Interviewer: The target is a MarR family DNA-binding transcriptional regulator from Bradyrhizobium erythrophlei.

Target sequence: MTNLSPHQKTLMTAERQAVAQALFLALEPFVKESPTITLGNFMTFLRVASAEGKGVTEYADAAGVYKTVMTRHLLDLGDRDRHGEDGLGFIQQVRDRKDMRINRAWITHKGASFLDSAYKALSLLLRA

Starting minibinder: SIEEEKAEVASMMRYARRRHRGRMRKGRRKLRRAERNGGDEEAIEDAKKLIEEINENYASTMSILDDLAEEIAKEEAAQ

Backbone model:
């Protein structure tokens, strides 16, 4: 709280600033990889990362959204083609062998690698 | 609402079809170029595999959307 005009007081504490910076650094690689990534896309990615192998109904229920909304997010996060022309490539959907009506979402190597980058950023800033 | 969900699925299907047509045009052009350029066997095979992958991705996407449309139709019938 230094060098503020006499008409302005900051609401930022050291803790609030540290959280903002940690989140910025954790998220920046995702935005650089895909500048059009939405928050809905990212939150869905984190839901899959936190509990792999579920179907769209389970993820939609957990998120409190319609299955159509969750379907769009899961498709957006999906596999890339060999030239990187398809979705974000952070997850893949695989048919359940025991019930072929269900696709189950899993993290790709790319998705895991991006999570490692976020972990490093959060660990460094929150420990400092 | 059911009507909003039906509209959203229809929108996703239309987008998937347009995207597929565009990707197929690009893939077929790539194949034609590889064939003209002295028949580079590696470039031809890469273009063929790309076209196969484009078709497989499209089929997978449409299967997901068809399943979703069926679920919405069941919900509507239950009202």
């Amino acid at each position: 709280m230094t060098n503020l005009s006499p008409h302005q007081k900051t609401l930022m504490t050291a803790e609030r600033q540290a959280v903002a910076q940690a989140l910025f650094l954790a998220l920046e690689p995702f935005v650089k990889e895909s500048p059009t990534i939405t928050l809905g896309n990212f939150m869905t990615f984190l839901r899959v990362a936190s509990a792999e192998g579920k179907g769209v109904t389970e993820y939609a229920d957990a998120a409190g959204v319609y299955k159509t909304v969750m379907t769009r997010h899961l498709l957006d996060l999906g596999d890339r083609d060999r030239h990187g022309e398809d979705g974000l490539g952070f997850i893949q959907q695989v048919r359940d062998r025991k019930d072929m009506r269900i696709n189950r979402a899993w993290i790709t190597h790319k998705g895991a690698s991006f999570l490692d980058s976020a972990y490093k950023a959060l660990s460094l800033l929150l420990r400092a | 609402s059911i009507e909003e969900e039906k509209a959203e699925v229809a929108s996703m299907m239309r987008y998937a079809r347009r995207r597929h047509r565009g990707r197929m045009r690009k893939g077929r052009r790539k194949l034609r170029r590889a064939e003209r350029n002295g028949g580079d066997e590696e470039a031809i095979e890469d273009a063929k595999k790309l076209i196969e992958e484009i078709n497989e991705n499209y089929a997978s996407t449409m299967s997901i959307l068809d399943d979703l449309a069926e679920e919405i139709a069941k919900e509507e019938a239950a009202q």

Designer: All structures and binding outcomes here are computer predictions, not measurements.

Interviewer: The first step combines M12S, L50T and N57H in the binder. What happens?

Designer: The predicted effect is strongly negative. In the parent, our best design so far, M12 rests against target R72 and L50 against target D81, R82 and H83, while N57 only grazes D81. The variant cannot be placed reliably. Lost hydrophobic packing may contribute, but the mutations cannot be separated.

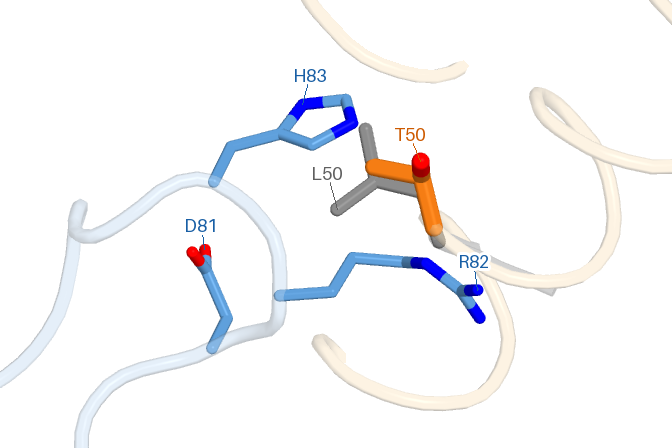
Binder L50T overlaid on the parent's pose by target D81, R82 and H83, with the old side chain gray, the new orange and target residues blue. Each close-up shows one of several predicted models, with close polar atoms joined by dashes; only those that persist from model to model count as bonds in the text.

Interviewer: What about K49E?

Designer: Its predicted effect is neutral, so the parent stays. The glutamate keeps the lysine's packing against target R82 and adds a salt bridge, but binder I64 loses target N103. Pairing charges brings no net gain here.

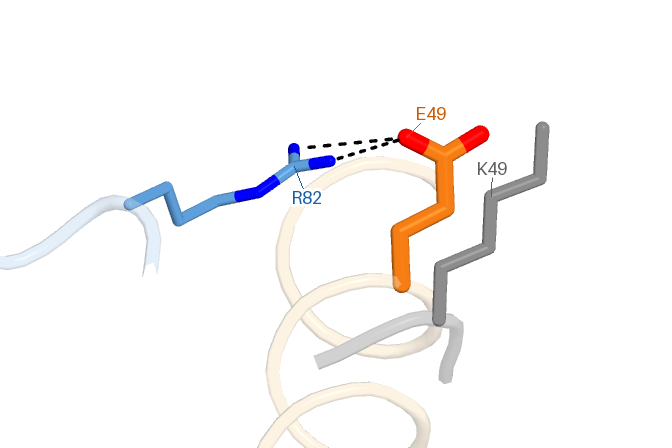
Binder K49E beside target R82.

Interviewer: And T61F, in the second helix?

Designer: That has a large negative predicted effect. Threonine touches target L75, and phenylalanine reaches R80 too. However, the binder shifts, and its E5 and E8 lose their packing against target T68. The ring may be too bulky for the original arrangement.

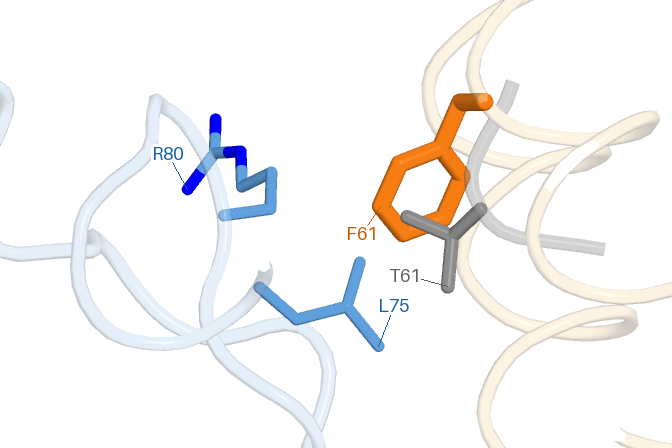
Binder T61F with target L75 and R80.

Interviewer: How do M12W, T61Y and L68W fare together?

Designer: Negatively, in the prediction. W12 leaves target R72 for L75 and R80 to R82, Y61 makes only glancing contact, and W68 trades target K67 for R72 and L75. Again the binder moves and its E5 and E8 lose target T68, suggesting that the added bulk displaces it.

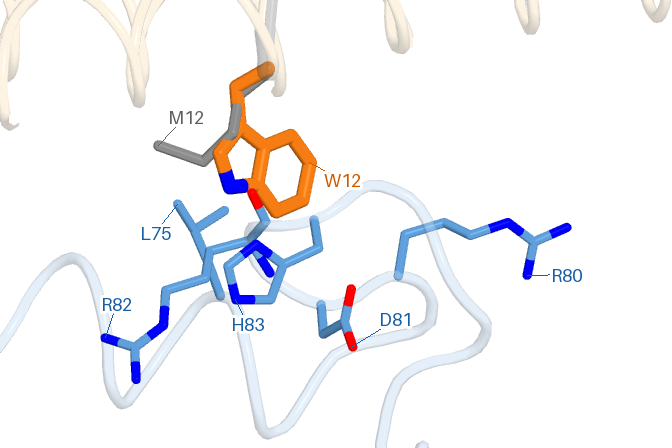
Binder M12W with target L75 and R80 to H83, the old binder overlaid on the new pose.

Interviewer: Next come N57K, D67Y and E75D.

Designer: The predicted effect is positive, and this becomes the parent. Where asparagine hardly reached the target, K57 hydrogen-bonds to the backbone of target D79 and pairs with D86. Binder position 67 gives up a salt bridge to target R95 to lay a ring against V56, R101 and I102. D75 preserves the salt bridge to target K67. The new loop contacts and aromatic packing could both help.

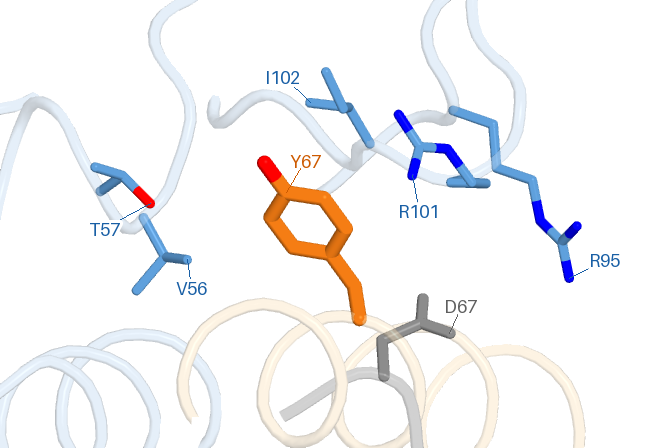
Binder D67Y among target V56, T57, R95, R101 and I102.

Interviewer: What do E5V, L65F and E71Y do?

Designer: Their predicted effect is sharply negative, with no dependable pose. In the parent, E5 hydrogen-bonds to target T68, E71 bonds to target T57 and K67, and L65 has little contact. Removing the acids may cost polar anchors, though the added bulk could also matter.

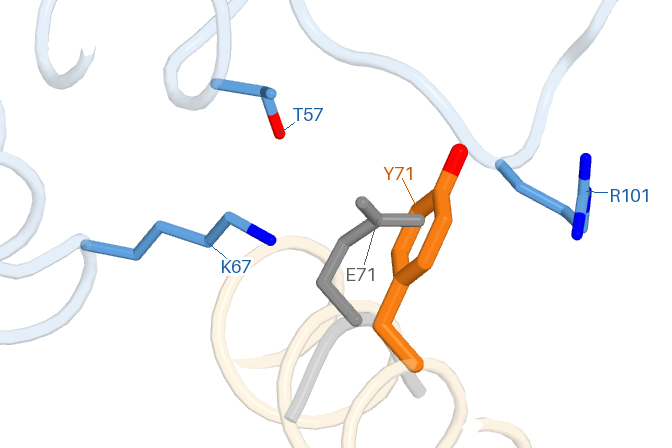
Binder E71Y overlaid on the parent's pose near target T57, K67 and R101.

Interviewer: Suppose K49E returns with I64F and L68V?

Designer: The prediction is negative. E49 scarcely reaches target R82. F64 adds target V56 and T71 to isoleucine's contacts, but V68 keeps only T71, losing target K67 and T68. Since K49E was neutral earlier, the altered hydrophobic fit is the likelier cause.

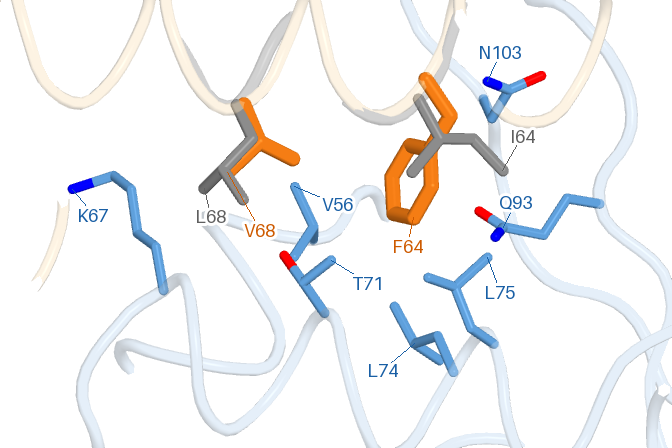
Binder I64F and L68V with target V56, K67, T71, L75, Q93 and N103.

Interviewer: And E5L alone?

Designer: A negative effect is predicted. Leucine still touches target T68, but loses glutamate's hydrogen bond to it and the packing with target Y66. A nonpolar side chain seems a poor substitute here.

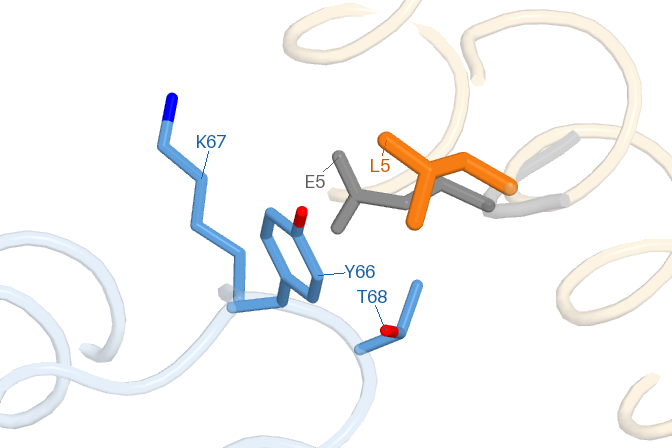
Binder E5L near target Y66, K67 and T68.

Interviewer: What does I72Q bring?

Designer: A positive predicted effect, and it is carried forward. Isoleucine only brushes target T68, whereas glutamine's amide hydrogen-bonds to it, plausibly a better match for a hydroxyl. Contacts also rearrange farther away: binder M12, Y15 and R19 gain packing along the target's R82 to G84 loop, while some salt bridges there disappear.

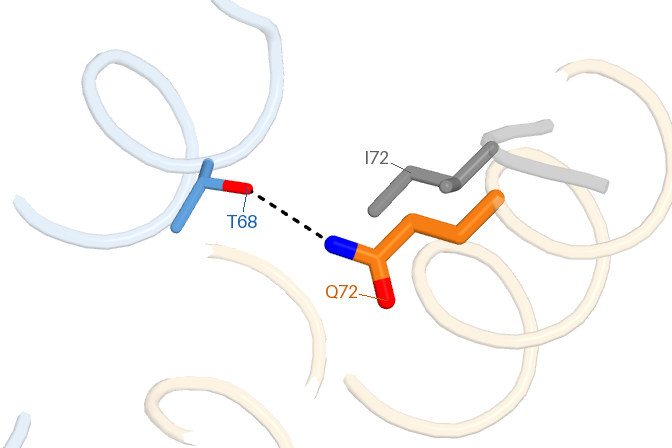
Binder I72Q beside target T68.

Interviewer: What happens with Y67G?

Designer: The predicted effect is heavily negative. Glycine has no side chain to replace the ring against target V56, R101 and I102, and the recently gained loop packing goes too. This suggests the tyrosine matters, although glycine may also destabilize the helix.

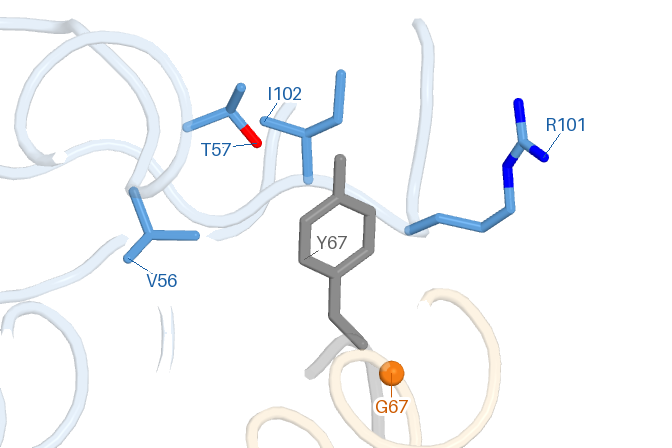
Binder Y67G by target V56, T57, R101 and I102.

Interviewer: How about Y15F, I54M and K57Q?

Designer: Together their predicted effect is strongly negative. F15 still meets target H83, and position 54 loses only a faint touch of target R80. Q57 replaces a like-charge encounter with R80 by a hydrogen bond, but loses target D79. Binder M12 also leaves target R72 and R82. Those losses may outweigh the new bond.

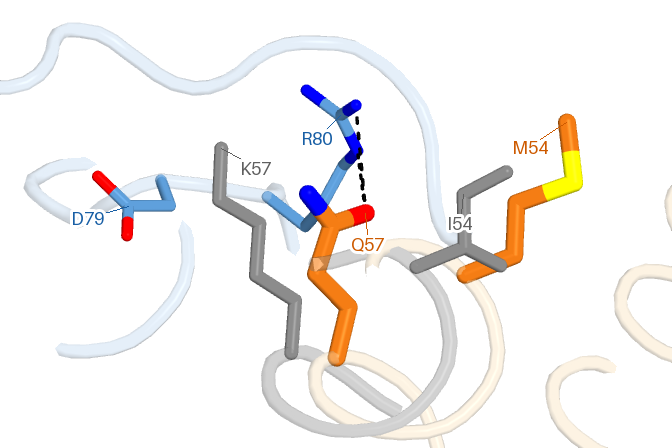
Binder K57Q and I54M near target D79 and R80.

Interviewer: Then R23S, T61Q and L65F?

Designer: The predicted effect is negative, and large. In the first helix, R23 lies against target R80, hydrogen-bonds to the G84 backbone and pairs with D86. Serine holds none of these. Q61 remains peripheral, and F65 gains packing with target L75. The missing arginine is a plausible cause, but is not isolated here.

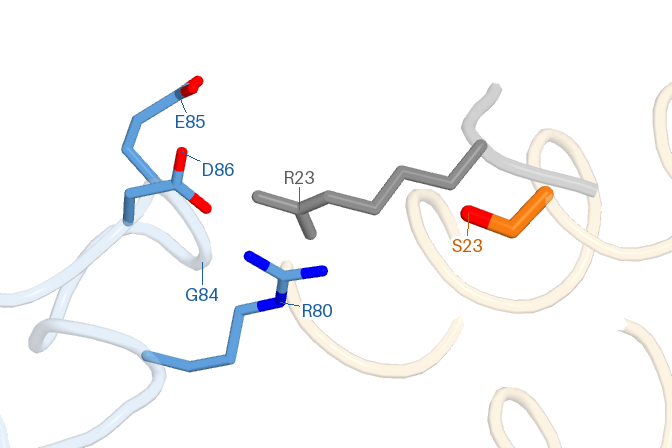
Binder R23S with target R80, G84, E85 and D86.

Interviewer: What does R23A do by itself?

Designer: It too is predicted to be strongly negative. Alanine cannot reach the target loop, and binder M12 and R19 lose packing there as well. Arginine's length and bonding seem well worth its proximity to the positively charged target R80.

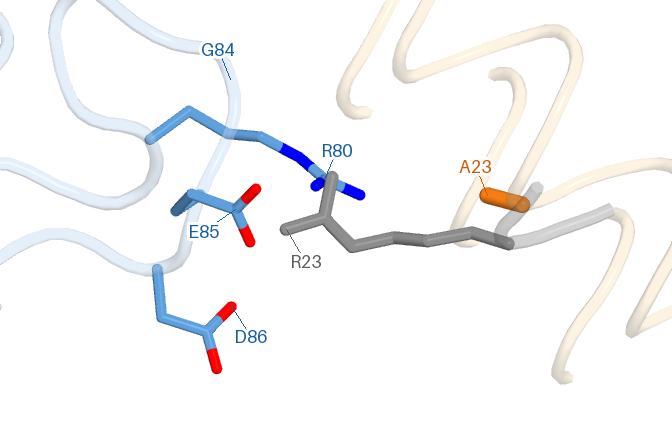
Binder R23A with target R80, G84, E85 and D86.

Interviewer: And E8L, R23N and I54M together?

Designer: The predicted effect is severely negative, and the complex has no trustworthy arrangement. Leucine cannot make E8's salt bridge to target R72, and asparagine lacks R23's reach and charge for target D86. Position 54 had little contact to lose. Removing anchors at separate sites probably explains the result.

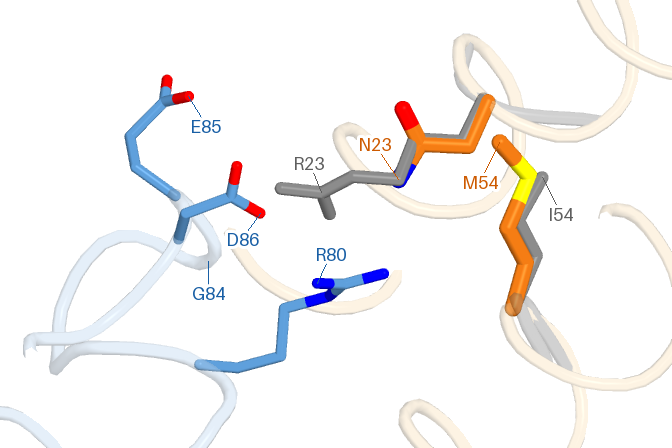
Binder R23N and I54M overlaid on the parent's pose near target R80, G84, E85 and D86.

Interviewer: What about L50E?

Designer: The prediction comes out neutral, and the parent is kept. Although L50 met the target loop in the starting design, neither leucine nor glutamate makes lasting contact now, which probably explains the tolerance.

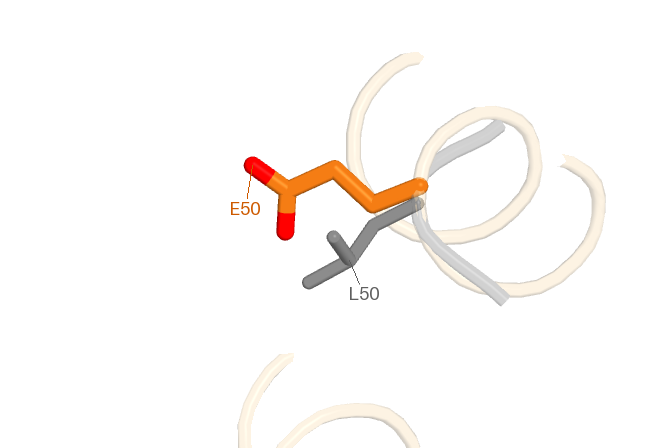
Binder L50E, with no target residue close enough to draw.

Interviewer: How does E8R turn out?

Designer: Strongly negative, by prediction. Glutamate nestles against target T68 and R72, forming a salt bridge with the latter. Arginine loses that pairing and only skims target Y66 and T68. Repulsion from R72 is a likely reason.

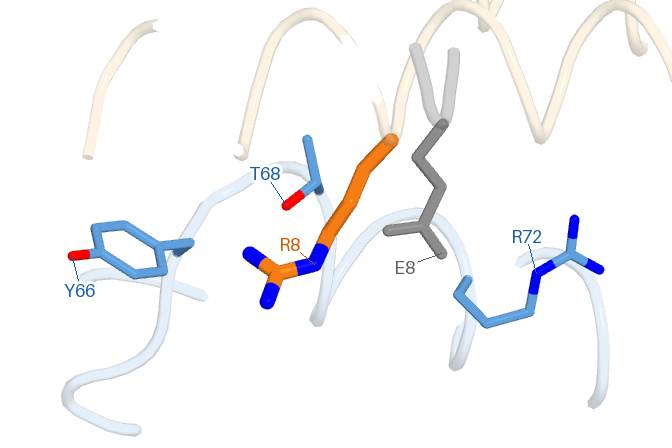
Binder E8R near target Y66, T68 and R72.

Interviewer: And E5K?

Designer: A large negative effect is predicted. Lysine touches target Y66 just as glutamate does, so local contacts do not explain it. The binder shifts, and its M12, Y15 and R19 lose packing along the target loop. Added positive charge may suit this basic target helix poorly.

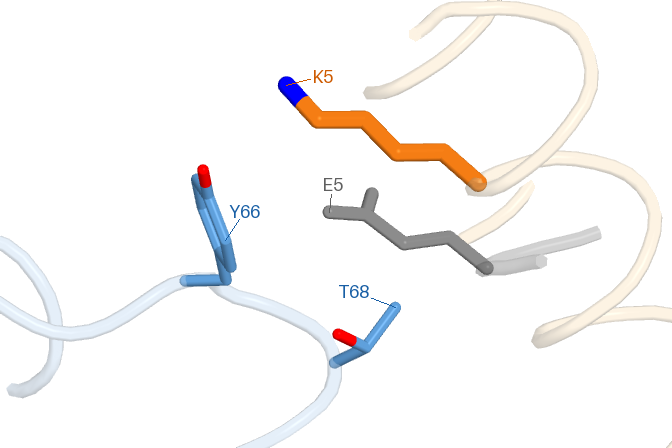
Binder E5K beside target Y66 and T68.

Interviewer: Which design is best overall?

Designer: The one carrying N57K, D67Y, I72Q and E75D. Its predicted binding is far better than the start's, with a confidently modelled interface.

Final sequence: SIEEEKAEVASMMRYARRRHRGRMRKGRRKLRRAERNGGDEEAIEDAKKLIEEINEKYASTMSILDYLAEEQAKDEAAQ

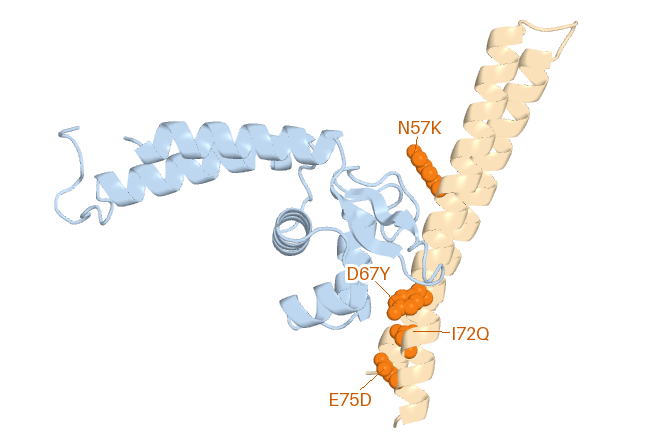
The final complex, with the target pale blue, the binder pale orange and side chains changed from the start as orange spheres.

Interviewer: So what does this target want from a binder?

Designer: The predictions favor acids and polar partners along its basic helix: binder E8 for target R72, E71 and D75 for target K67, Q72 for target T68, and E5 beside target Y66. The target's D79 to D86 loop suits long, positive side chains, above all binder R23, with R19 and K57 alongside.

They also favor a ring at binder position 67 against target V56, R101 and I102. Binder M12, I64 and L68 supply further packing, though none was changed alone. Positions 49 and 50 tolerate glutamate without benefit. Avoid positive charge at binder positions 5 and 8, leucine at 5, a bulky ring at 61, and trimming R23 or Y67.